The target is a SnoaL-like domain-containing protein from Pseudomonadota.

Target sequence: MSMDTDPIRRFLHTQAACWNAGDKAGFLSAYREAAPAGLTIEYVGQPASDGWPVLDAMWARQNAAIAIEEVALIVNGNEAACHNRNLVRGTERAIETIELYRFDSEGRLAVRYFIARP

Starting nanobody, numbered sequentially along the chain: EVQLLESGGGEVQPGGSLRLSCAASGFTVSKNLMSWYRQAPGKQREWVSTIEEDGKINYAESVKGRFTISRDNAKNTLYLQMSSLRAEDTAVYYCAKNPPEDEGYYYLDFAYWGQGTLVTVKP

A model of the two together, with the target as the first chain:
């Protein structure tokens, strides 16, 4: 069975591929398709907030500096957990994240980022 | 507070040279990973060069051999010496502190950018 037949896997792979390619329109479109009823984003340790301004800020501040490498992705029902290495361009450094994605029946997506501390 | 102030941009003929400067305050340049980026009109911002705390240097393939990154620790300033400039090098050049100085690399203050300095290479 192809991994591309799972809508959650397809979304996660698409948004990361768009990020790495510098395709902001494709990146945002992937999130709009995944979260037609709303998006929230939480950096664990800070309050969750409206995800759309967060994605715009994330792109503006980080897209040029960071490339995403997926280490592992587990999808179970309407939730996914992804371990990414977030590579700092021009170096051998990576920032490790665990990212939790929860889709509800109303078309909302909640994202939580756990970021490894040095 | 962290500030990055780029300067040294201007108009130059093809084959010419410019030296960009980035005066930093609120942190020590030599204790941080520092980078140059550029953004041509209508294009995404792209990485140009990085100097790490230990002095390790890397360049984007498109500028290798033509651009030189350096720093002056006494002046707390990052430099980009650009030579053999081409029309394709026309862009706003940004200095960046990358990654952030402390924890939480993905927080909103993850990377600090200057306001940019425009380099125009005439056709």
């Amino acid at each position: 069975m192809s991994m591309d037949t799972d809508p959650i896997r397809r979304f996660l792979h698409t948004q990361a591929a768009c990020w790495n390619a510098g395709d902001k329109a494709g990146f945002l479109s992937a999130y709009r398709e995944a979260a037609p009823a709303g998006l929230t984003i939480e950096y664990v340790g800070q309050p969750a907030s409206d995800g759309w301004p967060v994605l715009d800020a994330m792109w503006a501040r980080q897209n040029a500096a960071i490339a995403i490498e997926e280490v592992a992705l587990i999808v179970n029902g309407n939730e996914a957990a992804c371990h990414n290495r977030n590579l700092v361009r021009g170096t051998e450094r990576a920032i490790e994240t665990i990212e939790l994605y929860r889709f509800d029946s109303e078309g909302r997506l909640a994202v939580r980022y756990f970021i490894a501390r040095p | 507070e962290v500030q990055l102030l780029e300067s040294g941009g201007g108009e130059v003929q093809p084959g010419g040279s410019l030296r960009l400067s980035c005066a930093a305050s609120g942190f020590t340049v030599s204790k941080n990973l520092m980078s140059w980026y550029r953004q041509a009109p209508g294009k995404q911002r792209e990485w140009v060069s990085t100097i790490e705390e230990d002095g390790k240097i890397n360049y984007a393939e498109s500028v290798k051999g033509r651009f030189t990154i350096s720093r002056d620790n006494a002046k707390n300033t990052l430099y980009l010496q650009m030579s053999s400039l081409r029309a394709e090098d026309t862009a706003v050049y940004y200095c960046a502190k990358n990654p952030p100085e402390d924890e939480g690399y993905y927080y909103l203050d993850f990377a600090y950018w200057g306001q940019g300095t425009l380099v125009t290479v005439k056709p």

All structures and outcomes here were computed rather than measured, so real binding may differ.

The first trial changed the nanobody's Leu33 to Ile in CDR1, and predicted affinity held steady. Both side chains lay against the target's Thr91 and Arg93, but only leucine reached its Val88, suggesting that contact was dispensable. The starting design remained the current lead.

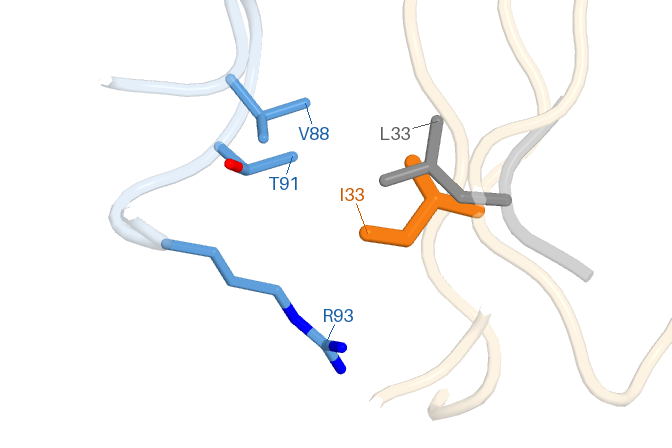
Leu33 to Ile beside target Val88, Thr91 and Arg93, with the old side chain gray, the new one orange and target residues blue. Only one of the repeated predictions is pictured each time, with dashes for its possible hydrogen bonds; the description keeps to bonds found in a majority of the models.

Glu53 to Asp in CDR2, together with Tyr105 to Trp in CDR3, scored level with the current lead and was not kept. The shorter acid still formed a salt bridge with target Arg93. Tryptophan rested on target Ile115, which tyrosine had only grazed, without evident benefit.

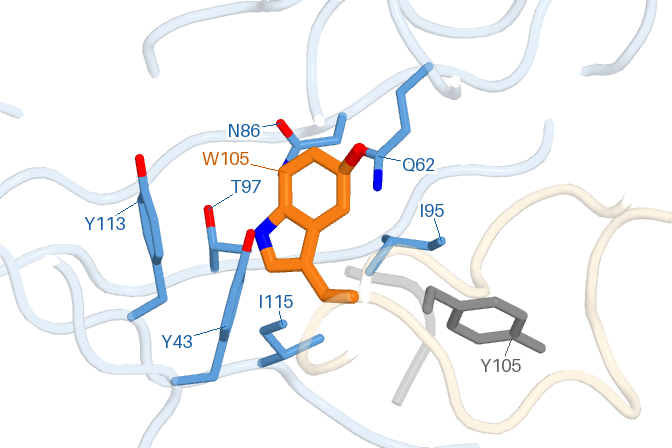
Tyr105 to Trp among target residues including Tyr43, Ile95 and Ile115.

Changing Phe110 to Met in CDR3 left predicted binding about the same. The ring had touched the target's Gln62, Ile66 and Ile95, whereas methionine only brushed Gln62. The contacts do not explain why this loss was tolerated, and phenylalanine stayed.

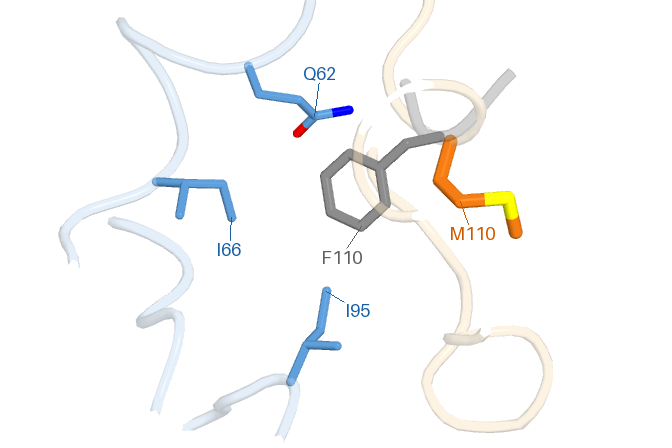
Phe110 to Met near target Gln62, Ile66 and Ile95.

Two CDR3 replacements, Asn98 to Phe and Asp109 to Asn, were predicted to stabilize the complex greatly. Phenylalanine settled against target Ala65 and Val88, nonpolar side chains that asparagine had hardly reached. Position 109 gave up its salt bridge to target Arg61, while the backbone of binder Ala111 gained a hydrogen bond to that arginine. Covering the hydrophobic patch plausibly helped, although neither replacement was tested alone. Both entered the current lead.

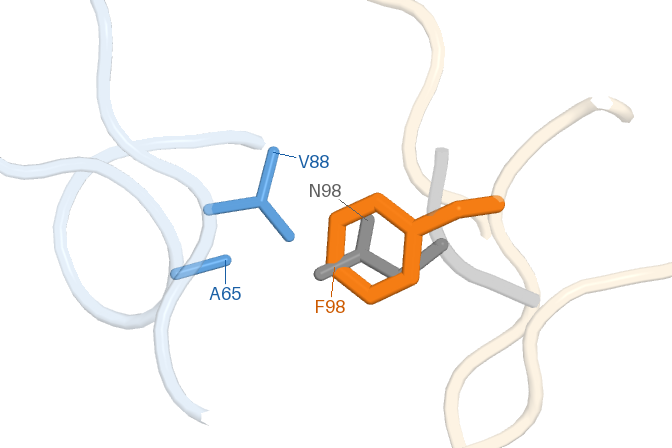
Asn98 to Phe beside target Ala65 and Val88.

Pairing Leu33 to Ile with Asn109 to Pro gave a poorer predicted binder. Position 33 kept its partners, and proline met target Ile95 while binder Phe110 lost contact with it. Since isoleucine had been harmless earlier, the likelier cause was proline constraining CDR3.

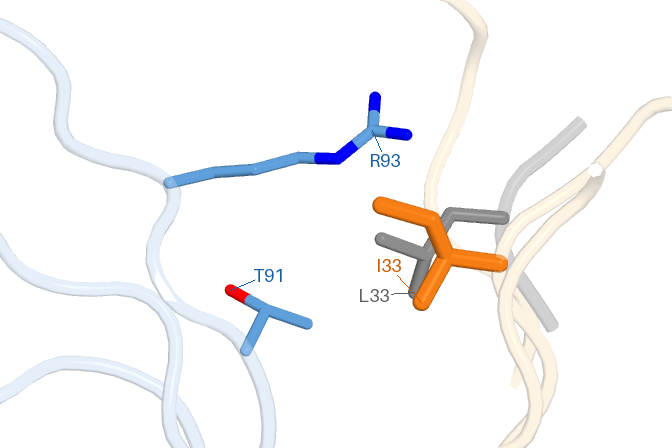
Leu33 to Ile next to target Thr91 and Arg93.

With Leu33 to Gly and Phe110 to His, predicted affinity decreased sharply. Glycine, having no side chain, gave up the contacts with target Thr91 and Arg93. Histidine left target Ile95 for Arg61 and Gln62, hydrogen bonding to the latter. The new polar bond probably could not repay the loss of hydrophobic contact at two sites.

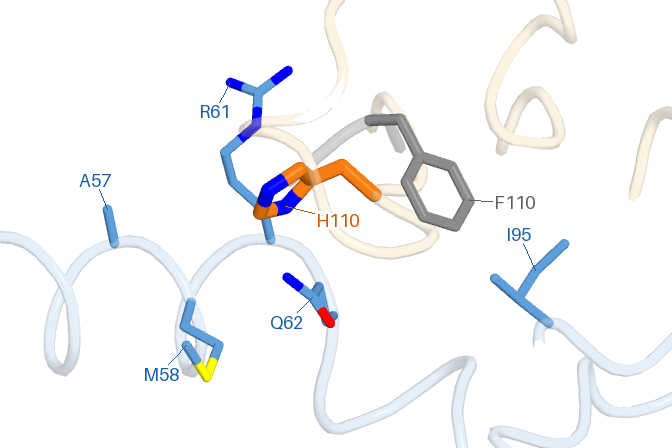
Phe110 to His with target residues including Arg61, Gln62 and Ile95.

Leu108 to Gln in CDR3 made the nanobody more likely to bind, by the model. Leucine had leaned on target Tyr43, whereas glutamine used its backbone to hydrogen bond with target Arg61. Binder residues 107, 110 and 111 also gained backbone bonds to the target's Arg61 or Gln62, so the benefit may have come from the loop settling differently. Gln108 joined the current lead.

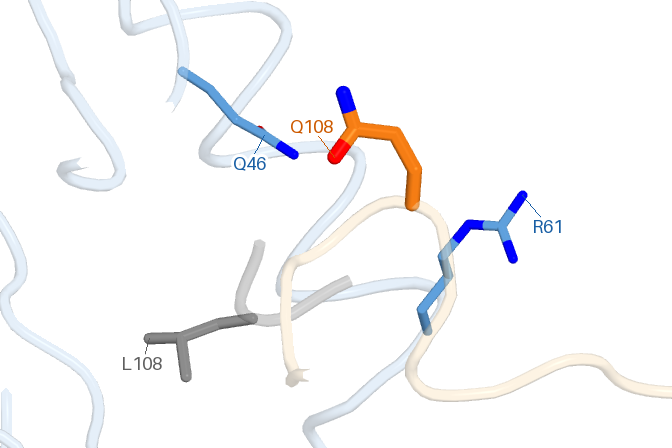
Leu108 to Gln near target Gln46 and Arg61, with the old binder laid onto the new pose.

The next trial combined Glu52 to Arg in CDR2 with Tyr106 to Asp in CDR3 and scored below the current lead. The binder's salt bridges from positions 52 and 53 to target Arg93 both vanished, as might happen when two positive charges meet. Aspartate also lost tyrosine's contacts with target Tyr43 and Gln46, so either replacement could have been responsible.

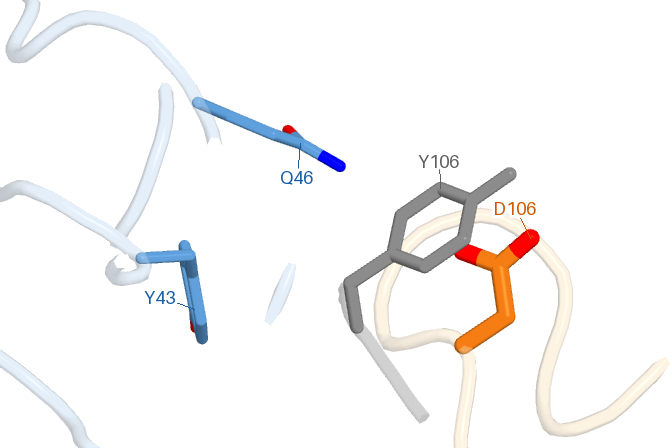
Tyr106 to Asp beside target Tyr43 and Gln46.

Glu53 to Gln with Tyr105 to Leu was predicted to destabilize the complex severely. Neither new residue held a lasting contact, where glutamate had paired with target Arg93 and tyrosine had touched target Ile95. Binder Glu52 lost its salt bridge too. Given that Asp53 and Trp105 had been tolerated, the missing charge, the missing ring or both may have mattered.

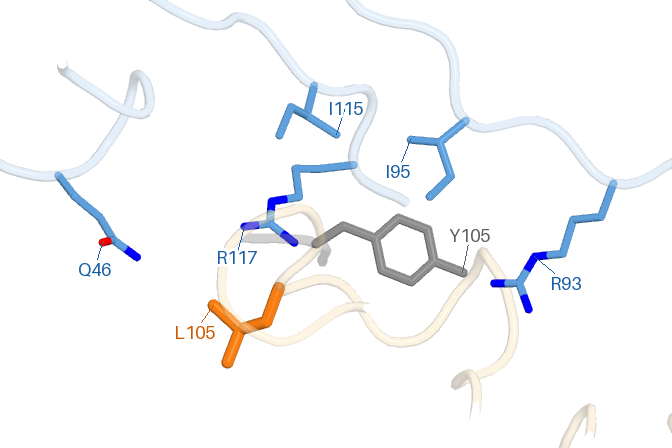
Tyr105 to Leu among target residues including Arg93, Ile95 and Ile115.

Phe110 to Tyr lowered predicted affinity. Phenylalanine had been nestled among the target's Gln62, Ile66, Val88 and Ile95, and tyrosine retained only Gln62. A hydroxyl is costly to bury without a partner, which may explain its poor fit in this largely nonpolar spot.

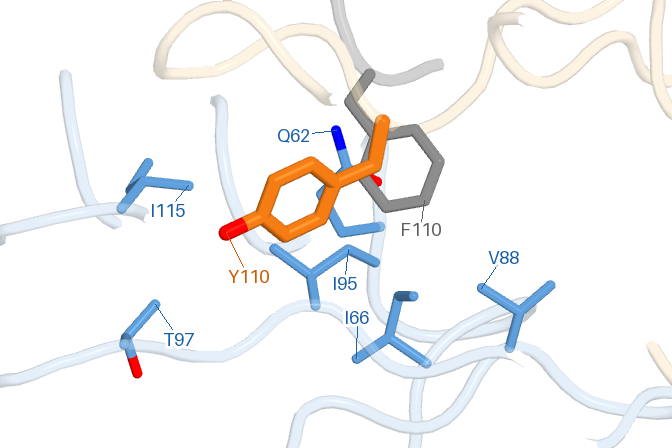
Phe110 to Tyr with target residues including Gln62, Ile66, Val88 and Ile95.

Tyr107 to Trp in CDR3 made no appreciable difference to predicted binding. Either ring lay against target Tyr43, Val54, Ala57 and Met58, and the backbone bond to target Arg61 persisted. The larger ring found no new partner and was not adopted.

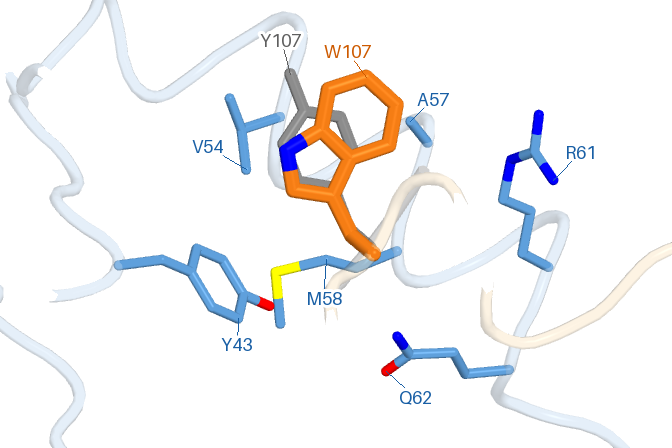
Tyr107 to Trp near target residues including Tyr43, Val54, Ala57 and Met58.

After Gln108 to Asp, the design scored about even with the current lead, which kept glutamine. Some neighboring contacts dropped away, but the bond from position 108 to target Arg61 survived, as suits an interaction made through the backbone.

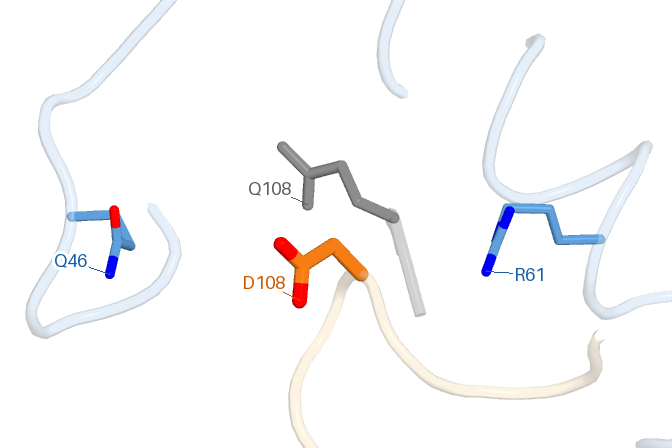
Gln108 to Asp beside target Gln46 and Arg61.

Ala111 to Glu in CDR3 left the nanobody about as likely to bind, by the model, and was set aside. Alanine's backbone bonds to target Arg61 gave way to a glancing contact. Despite the opposite charges, no salt bridge formed.

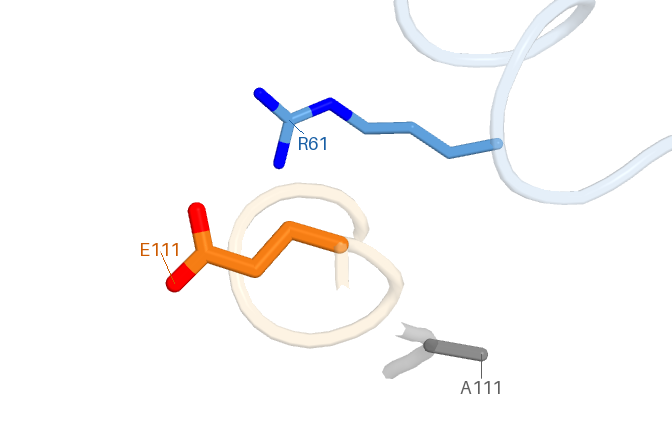
Ala111 to Glu near target Arg61, with the old binder laid onto the new pose.

At the same position, Ala111 to Leu produced a poorer predicted binder. Leucine kept a hydrogen bond to target Arg61 but lost the one joining the two backbones, and binder Phe110 slipped off target Val88. Glutamate had shed those bonds without penalty, so leucine's branched bulk may have been the problem.

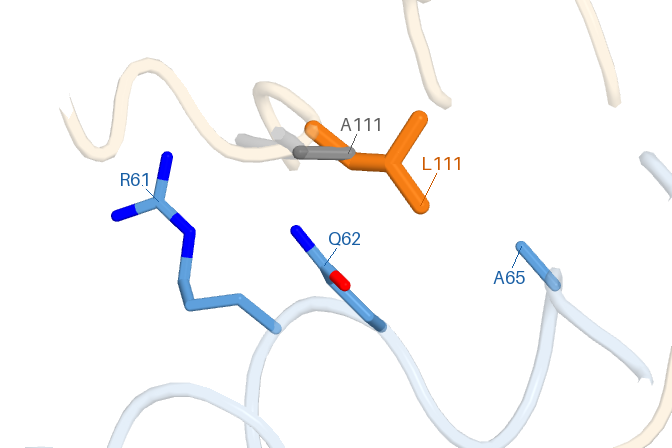
Ala111 to Leu beside target Arg61, Gln62 and Ala65.

With Pro100 to Ser and Ala111 to Pro, both in CDR3, predicted affinity increased. Position 100 had no persistent target contact before or after. Pro111 kept a backbone bond to target Arg61 and fitted against that residue and its helix neighbors Gln62 and Ala65, while binder Gln108 gained a hydrogen bond to target Tyr43. The compact ring may suit this surface, though serine could have helped by relaxing the loop. Both replacements were carried forward.

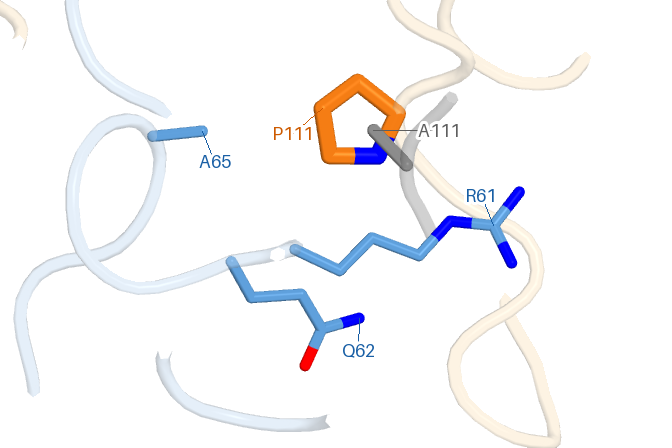
Ala111 to Pro beside target Arg61, Gln62 and Ala65.

Leu33 to Tyr scored far below the current lead. Tyrosine still touched target Thr91 and Arg93, but in CDR3, Gln108 lost its bond to target Tyr43 and Pro111 left target Ala65. The larger ring may have shifted how the nanobody sat.

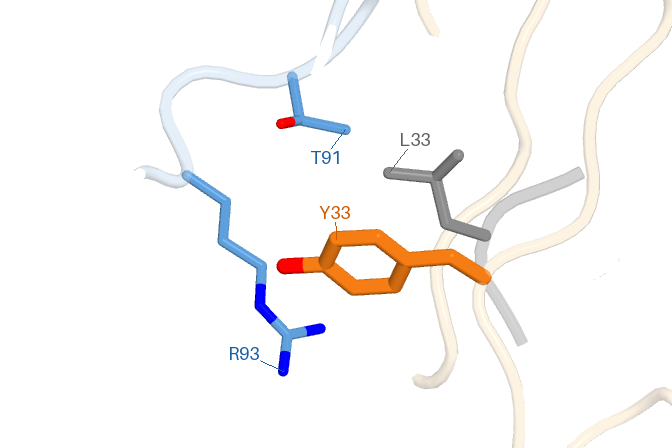
Leu33 to Tyr next to target Thr91 and Arg93.

Glu52 to Leu left predicted affinity essentially unchanged and was not retained. Glutamate had touched target Thr91 and formed a salt bridge with target Arg93, which leucine only skimmed. That bridge appeared dispensable, perhaps because binder Glu53 still supplied one.

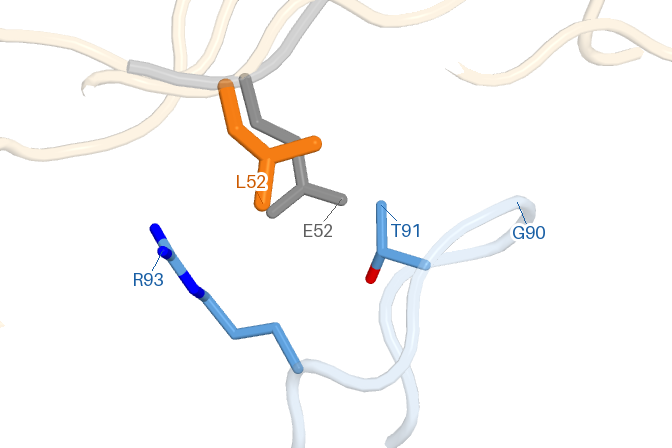
Glu52 to Leu near target Gly90, Thr91 and Arg93.

Phe98 to Asn, combined with Gln108 to Pro, made binding less likely, by the model. Asparagine lost the ring's close fit against target Ala65 and Val88. Proline stayed beside target Tyr43 but lacked glutamine's hydrogen bonds and its contact with target Met58. Either loss could account for the decline.

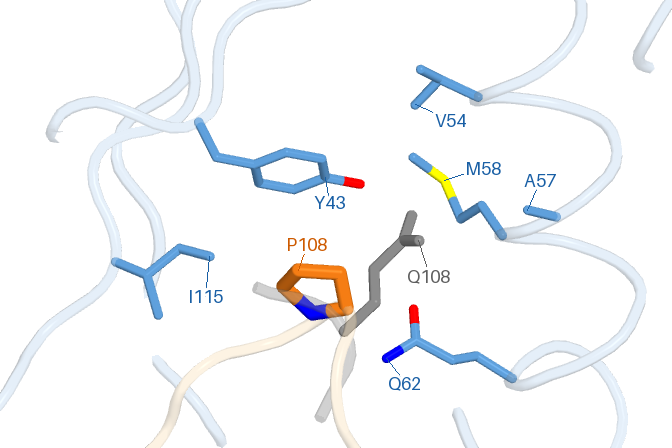
Gln108 to Pro among target residues including Tyr43, Met58 and Gln62.

The best design overall, a far better predicted binder than the start, carried Asn98 to Phe, Pro100 to Ser, Leu108 to Gln, Asp109 to Asn and Ala111 to Pro.

Final sequence: EVQLLESGGGEVQPGGSLRLSCAASGFTVSKNLMSWYRQAPGKQREWVSTIEEDGKINYAESVKGRFTISRDNAKNTLYLQMSSLRAEDTAVYYCAKFPSEDEGYYYQNFPYWGQGTLVTVKP

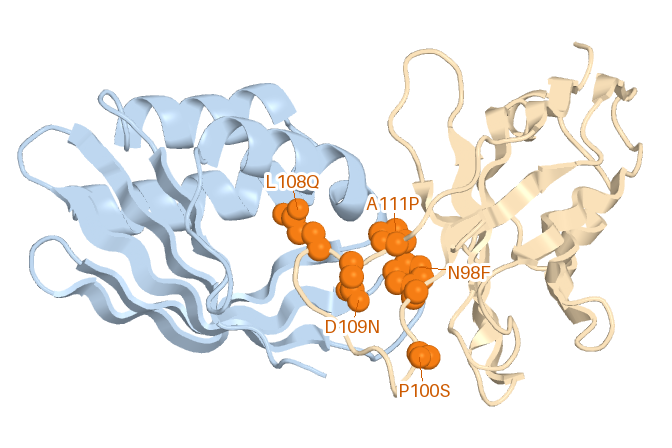
The whole final complex, with the target pale blue, the binder pale orange and side chains that differ from the start as orange spheres.

Against this target, the predictions favored a CDR3 that covers nonpolar surface while hydrogen bonding through its backbone to target Arg61 and Gln62. That meant Phe98 over target Ala65 and Val88, Phe110 against target Ile66 and Ile95, aromatic rings at 105 and 107, a polar Gln or Asp at 108, and a compact proline at 111. The gains with Phe98 and Pro111 came alongside Asn109 and Ser100, respectively, so the credit is shared. Near target Arg93, the better designs held a medium aliphatic side chain at 33 and an acid at 53, with the acid at 52 optional. The binder's framework residues Tyr37, Gln44, Arg45, Trp47 and Trp113, along with Asn58 in CDR2, also made contact but were never varied.

The predictions argued most directly against tyrosine at 33 or 110 and leucine at 111. Paired replacements also cautioned against stripping the side chain from 33, placing a positive charge at 52, neutralizing 53, or putting proline at 108 or 109.